# Reading a minibinder interface on an IclR-type domain

The surface covered by this minibinder was largely helical and rich in leucine, with charged and polar side chains among the hydrophobic ones. It belonged to an HTH iclR-type domain-containing protein from an unclassified Novosphingobium.

Target sequence: MRSGTPHISSLKRTLATLDAVLIDGVGRPIADIARDLAIPPATAHRQVVTLVAEGYLARGAGGGYVAGPRLLRLLRHLDERQTAGASPPLP

Starting binder, 86 residues: SPFSVSQILALVLLVLVERGPYSAEDAKDAVEFIGERAIRDAPGDEARARRLRRALERFERRSAGKTDPEEVADDVEDFVRDVINA

Predicted complex (target, then binder):
């Protein structure tokens, strides 16, 4: 039985969506993301909207999607740990 | 310092696992996805690829038979640490 309020239906699908968005470092439109993942555009849109709401993605200046503020915070924590020689913190 | 996409995905997986909900099967599928992605991130680095394959094998061994996602979450944390440090 599904419980809770998160809109994420599958961890793998969520991670694959992030991979598809982040692979080239520039914004990607939903149609390209859906094509790369071989899923319907409505499904890709729903996954991207969820990731934007959670802060992992954001709309880029060019109209596609880029890393969002929550993801940038996670990357900063990892960078600070590696620069200091400590093990990365697990959020 | 730049991080690989697989390291980014591993950190995100850990956050998602802590927030729930997910099934143990979903977590295992996600770990497999990240492990295979991480090996692709290091073409030509055979020592790193071997460490990542061992991390996947360790996760599969430790998580085998577990159906409670909270029990699998500890194994996911160990795996994520392995990916980041590989």
């Amino acid at each position: 039985m599904r419980s809770g309020t998160p809109h994420i239906s599958s961890l793998k699908r969520t991670l694959a969506t992030l991979d598809a968005v982040l692979i080239d470092g520039v914004g990607r439109p939903i149609a390209d993301i859906a094509r790369d993942l071989a899923i319907p555009p409505a499904t890709a849109h729903r996954q991207v909207v969820t990731l934007v709401a959670e802060g992992y993605l954001a709309r880029g200046a060019g109209g596609g999607y880029v890393a969002g503020p929550r993801l940038l915070r996670l990357l900063r924590h990892l960078d600070e740990r590696q620069t200091a020689g400590a093990s990365p913190p697990l959020p | 310092s730049p991080f690989s996409v697989s390291q980014i995905l591993a950190l995100v997986l850990l956050v998602l696992v802590e927030r729930g909900p997910y099934s143990a099967e979903d977590a295992k599928d996600a770990v497999e996805f990240i492990g295979e992605r991480a090996i692709r991130d290091a073409p030509g680095d055979e020592a790193r690829a071997r460490r990542l394959r061992r991390a996947l094998e360790r996760f599969e061994r430790r998580s085998a038979g577990k159906t409670d996602p909270e029990e699998v979450a500890d194994d996911v944390e160990d795996f994520v640490r392995d990916v980041i440090n590989a």

In the starting model, the binder's first helix lay across target leucines including Leu15, Leu18, Leu74 and Leu78, while its second helix covered the stretch from target Leu11 to Asp19. Every structure and binding outcome here was predicted by computer, and none was measured. Each candidate carried one substitution in the binder and was compared with the incumbent, the best design up to that point.

## 1. D29E

D29E left the predicted affinity about the same. Binder Asp29, in the second helix, had rested against target Lys12, whereas the longer glutamate only grazed it. Both side chains are negatively charged, which may explain why the looser contact mattered so little. The starting design remained the incumbent.

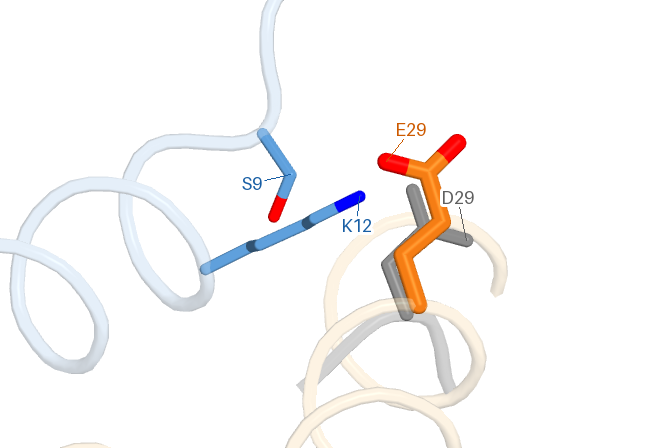
D29E with the old side chain in gray, the new one in orange, and target Ser9 and Lys12 in blue. These views use one predicted model apiece and draw its polar contacts as dashes; only those that persist from model to model count as bonds in the text.

## 2. P21A

The P21A candidate ranked lower and was set aside. Pro21 sat in a binder loop with no consistent target contact, and alanine added only a faint touch on target Ile8. These contacts did not explain the loss, although proline's rigid ring may have helped shape the loop.

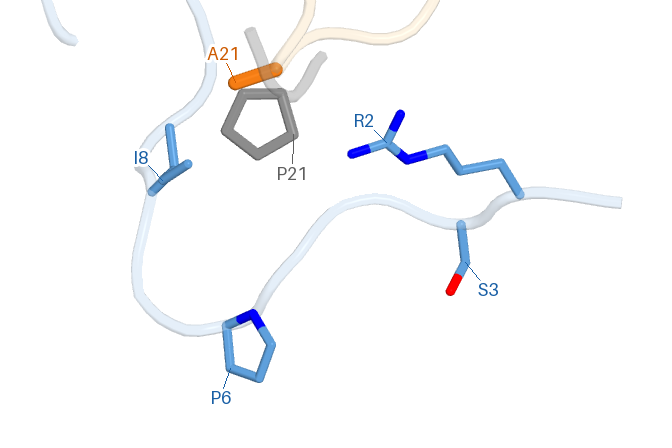
P21A shown with target Arg2, Ser3, Pro6 and Ile8.

## 3. I34P

With I34P, the binder was predicted to bind far more weakly. Ile34, in its second helix, had leaned on target Leu15, but the proline variant could not be placed reliably on the target. Proline lacks the backbone NH needed for helical hydrogen bonding, so it probably disturbed the helix itself.

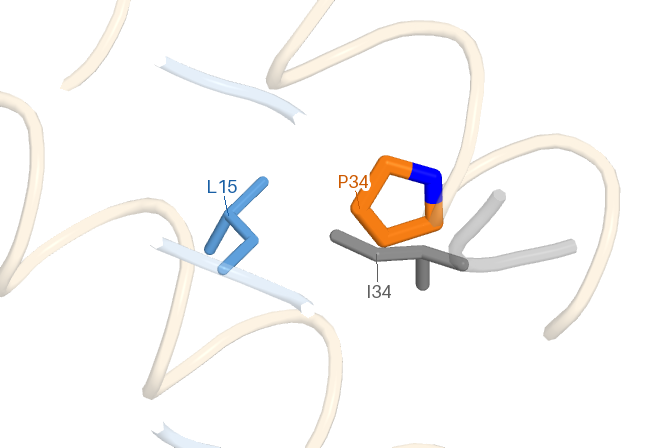
I34P beside target Leu15.

## 4. A30L

A30L ranked far below the incumbent. Binder Ala30, also in the second helix, had sat against target Leu11, and with leucine in its place the prediction gave no dependable binding arrangement. A likely reading is that a space suited to a methyl group could not take a much bulkier side chain, however hydrophobic.

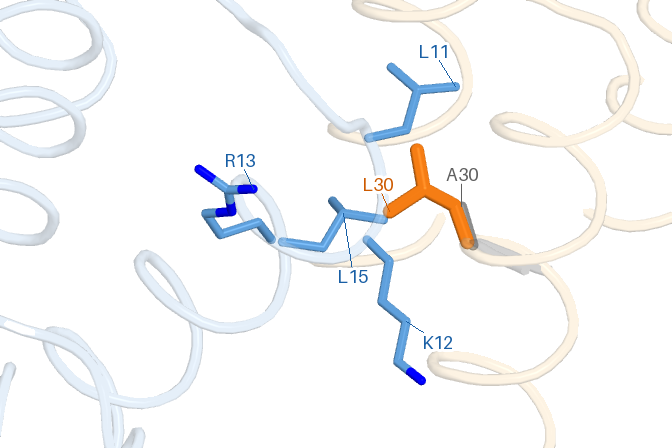
The A30L variant laid onto the earlier design's pose, with target Leu11, Lys12, Arg13 and Leu15.

## 5. L9A

Predicted affinity was far lower for L9A. From the binder's first helix, Leu9 had reached target Leu15, Leu18 and Asp19, while the alanine variant had no well-defined position on the target. Trimming the side chain presumably left a gap in the hydrophobic packing.

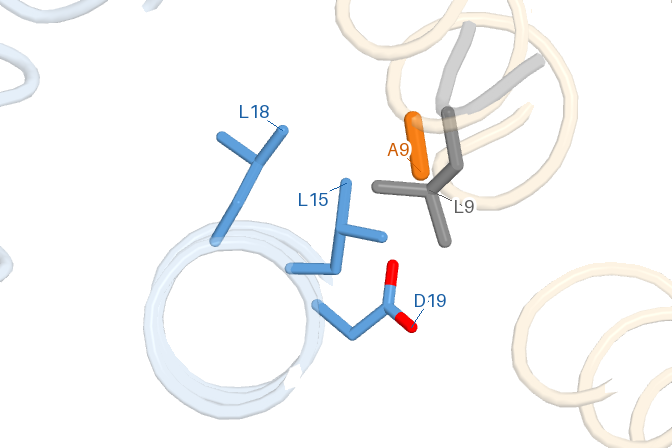
L9A with target Leu15, Leu18 and Asp19.

## 6. L14R

L14R ranked higher and became the incumbent, so subsequent candidates carried it. Binder Leu14, in the first helix, had contacted Leu90 near the target's C-terminus, whereas arginine found no lasting partner on the target. The contacts therefore did not account for the gain. One possibility is that the position was fairly exposed and better suited to a charged side chain.

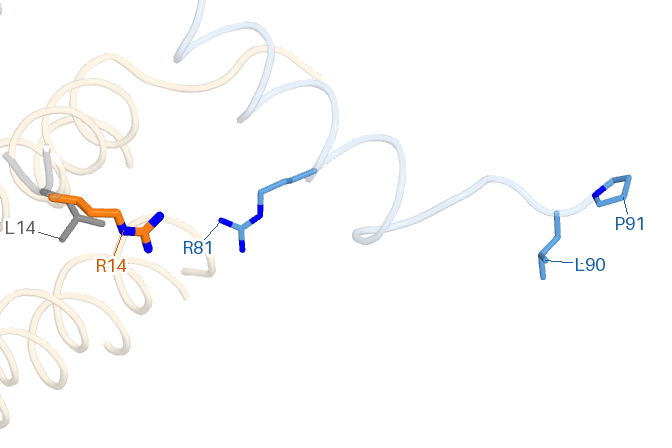
L14R with target Arg81, Leu90 and Pro91.

## 7. D26E

The D26E candidate was predicted to bind far more weakly than the new incumbent. Asp26, in the binder's second helix, had fitted against target Ser9 and Leu11. Glutamate only skimmed Ser9, Ser10 and Leu11, and binder Leu16 lost its contact with target Thr14. Since the charge was unchanged, the extra methylene probably spoiled a close fit where the target's loop entered a helix.

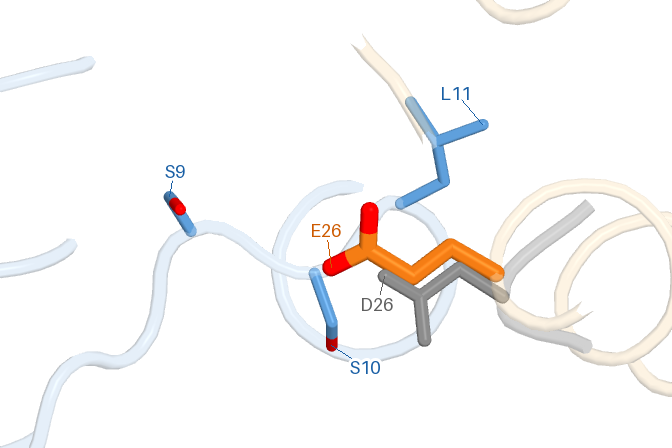
D26E alongside target Ser9, Ser10 and Leu11.

## 8. F3L

F3L lowered the predicted affinity sharply. Phe3, in the binder's N-terminal loop, had spread across target Leu75, Leu78, Asp79 and Gln82, and leucine kept only Leu75 and Leu78. Elsewhere, binder Asp26 traded target Ser9 for His7. The broad aromatic ring seemed to provide coverage that a smaller aliphatic side chain could not match.

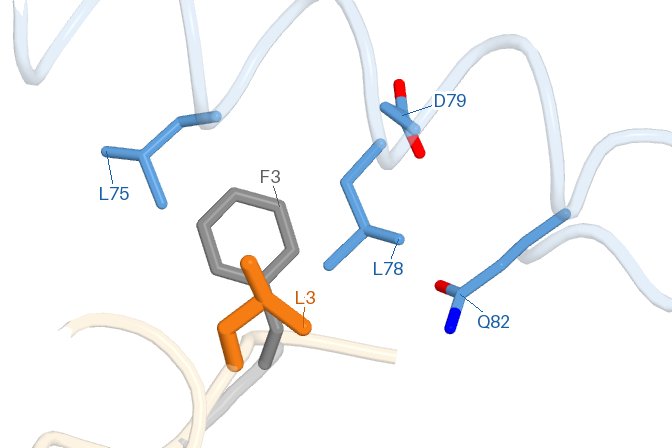
F3L with target Leu75, Leu78, Asp79 and Gln82.

## 9. L9N

The candidate carrying L9N ranked far lower. In the incumbent, binder Leu9 lay against target Leu15 and Asp19; asparagine formed a hydrogen bond to Asp19 but gave up Leu15. Binder Phe3 also lost target Gln82, and binder Leu16 lost target Thr14. Together with L9A, this suggested that the position needed hydrophobic bulk, for which a hydrogen bond was poor compensation.

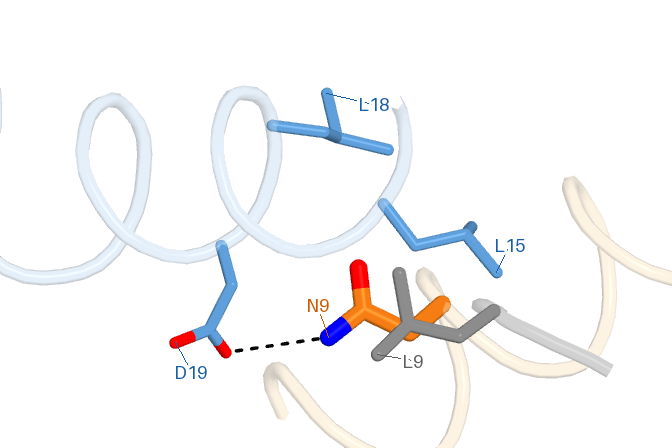
L9N beside target Leu15, Leu18 and Asp19.

## 10. V15I

V15I was predicted to bind more weakly and was not kept. Binder Val15, in the first helix, touched target Leu74, and so did isoleucine, leaving no obvious cause in the contacts. The added hydrophobic bulk found no new partner and may have been awkward to accommodate.

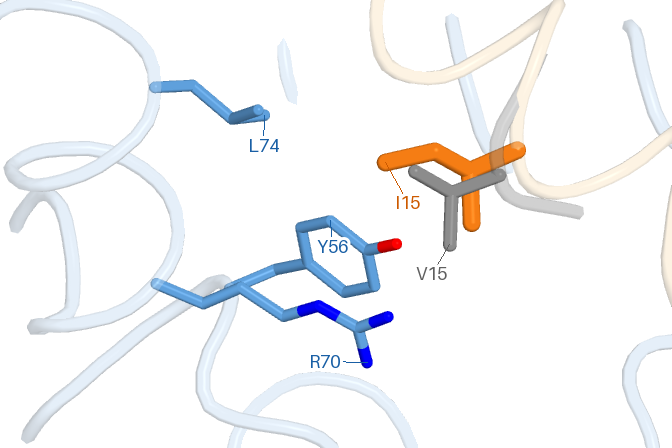
V15I with target Tyr56, Arg70 and Leu74.

## 11. A30G

For A30G, predicted affinity was lower. The contact between binder Ala30 and target Leu11 disappeared, and glycine merely brushed target Leu15. Binder Leu16 exchanged target Thr14 for Tyr56, while binder Leu9 and Asp26 lost target Leu15 and Ser9, respectively. Glycine removes the methyl group and tends to loosen helices, and either effect could have contributed. With leucine also ranking lower, alanine appeared to be a close fit.

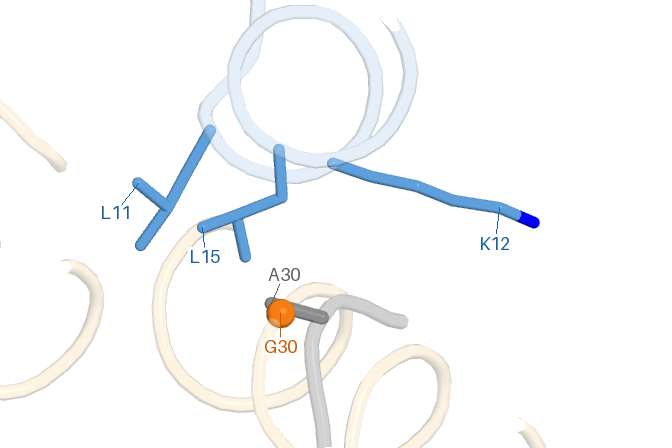
A30G with target Leu11, Lys12 and Leu15.

## 12. L16K

L16K ranked about level with the incumbent, which stayed in place. Leu16, in the binder's first helix, had contacted target Leu11 and Thr14. Lysine retained Leu11, lost Thr14 and formed a salt bridge with target Glu54. Its long hydrocarbon stem can partly stand in for leucine, and the new charge pair may have offset whatever packing was lost.

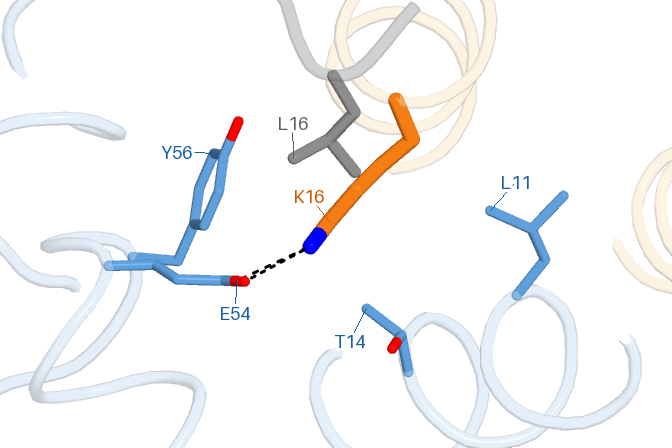
L16K with target Leu11, Thr14, Glu54 and Tyr56.

## 13. F33V

With F33V, predicted affinity fell far below the incumbent's. Phe33, in the binder's second helix, had covered target Lys12, Leu15, Ala16 and Asp19, and no reliable complex emerged for the valine variant. Valine is much smaller and less comfortable in a helix, so it probably could not span that stretch of surface.

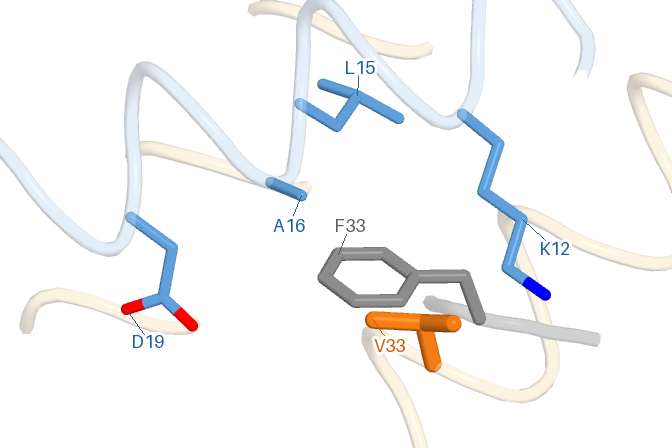
F33V alongside target Lys12, Leu15, Ala16 and Asp19.

## 14. Y22R

The Y22R candidate was predicted to bind about as tightly as the incumbent and was not carried forward. Both tyrosine and arginine at this binder loop position met target Leu11, and in the variant binder Leu16 also picked up target Tyr56. The aromatic ring seemed dispensable, perhaps because arginine's long side chain offered a similar surface.

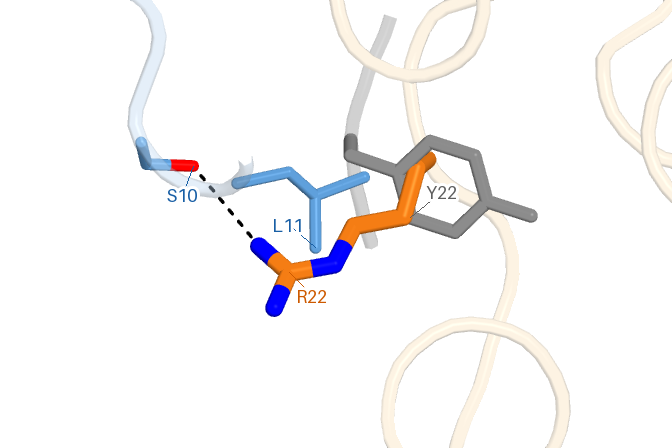
Y22R beside target Ser10 and Leu11.

## 15. V5P

V5P ranked lower. Binder Val5, at the start of the first helix, had rested on target Asp19, which proline hardly reached. Proline is often tolerated in the first turn of a helix, so the diminished contact may have mattered more than any backbone strain.

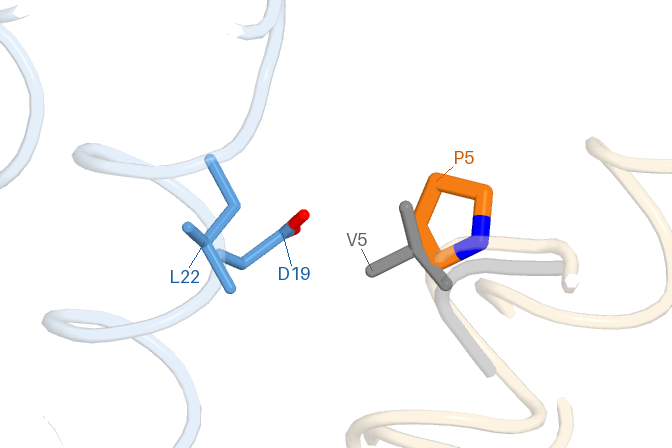
V5P with target Asp19 and Leu22.

## 16. V15D

V15D was predicted to bind more tightly and joined L14R in the incumbent. Binder Val15 had contacted only target Leu74. Aspartate kept that contact, settled against target Tyr56 with a hydrogen bond, and formed a salt bridge with target Arg70. Its carboxylate appeared to satisfy polar neighbors that neither valine nor isoleucine could.

The surroundings shifted too. Binder Leu16 gained contact with target Tyr56, and binder Arg19 hydrogen-bonded to that tyrosine and came against target Arg70. Meanwhile, binder Phe3, Ile8 and Asp26 lost target Gln82, Leu75 and Ser9, respectively.

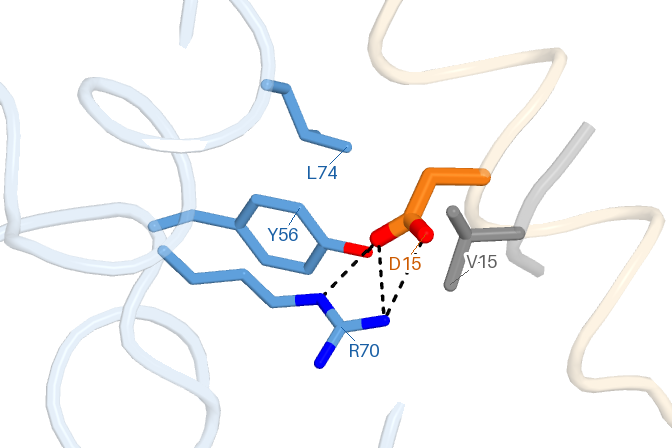
V15D with target Tyr56, Arg70 and Leu74.

## 17. I34V

Predicted affinity was essentially unchanged by I34V, and the incumbent stood. Binder Ile34 had pressed against target Leu15, where the shorter valine made only glancing contact. Binder Leu13 also lost target Leu11, and binder Asp26 lost target Ser10. This tolerance suggested that I34P had suffered mainly from its effect on the backbone.

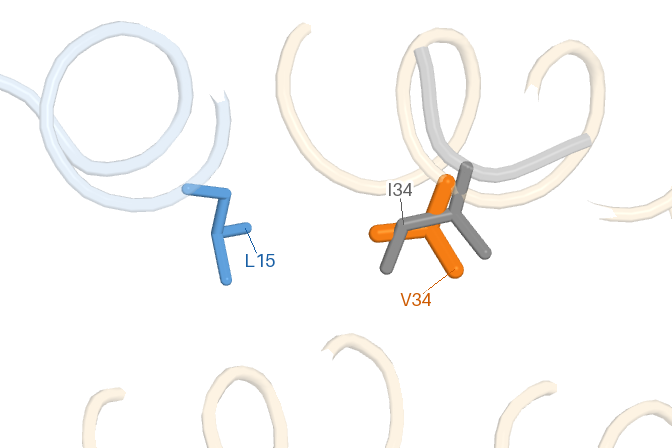
I34V beside target Leu15.

## The highest-ranked design

The best design of the series was L14R/V15D, which ranked far higher than the start and had a confidently predicted interface.

Final sequence: SPFSVSQILALVLRDLVERGPYSAEDAKDAVEFIGERAIRDAPGDEARARRLRRALERFERRSAGKTDPEEVADDVEDFVRDVINA

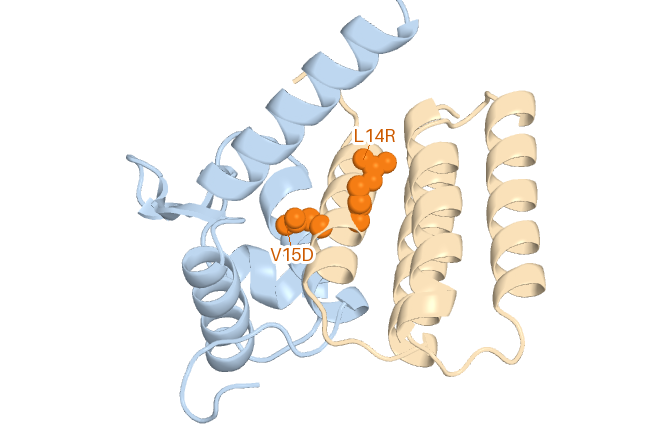
The whole final complex, with the target in pale blue, the binder in pale orange and the L14R/V15D side chains as orange spheres.

## What this target wants from a binder

The predictions favored substantial hydrophobic side chains over the target's leucines: binder Leu9 against target Leu15 and Leu18, binder Phe33 along the helix bearing target Leu15, and binder Phe3 over target Leu75 and Leu78. Smaller replacements at all three positions were very costly, as was a polar one at position 9.

Around target Leu11, size seemed decisive at two binder positions. Alanine was preferred to both leucine and glycine at 30, and aspartate strongly to glutamate at 26. Charge was favored at two others: aspartate at binder position 15, facing target Tyr56 and Arg70, and arginine at binder position 14, though without an evident partner.

Binder positions 16, 22, 29 and 34 accepted lysine, arginine, glutamate and valine, respectively, with little predicted effect. The rankings argued against introducing proline at helical positions 5 and 34, removing it from the loop at 21, adding hydrophobic bulk at 15 or 30, and shrinking the large side chains that covered the target's leucines.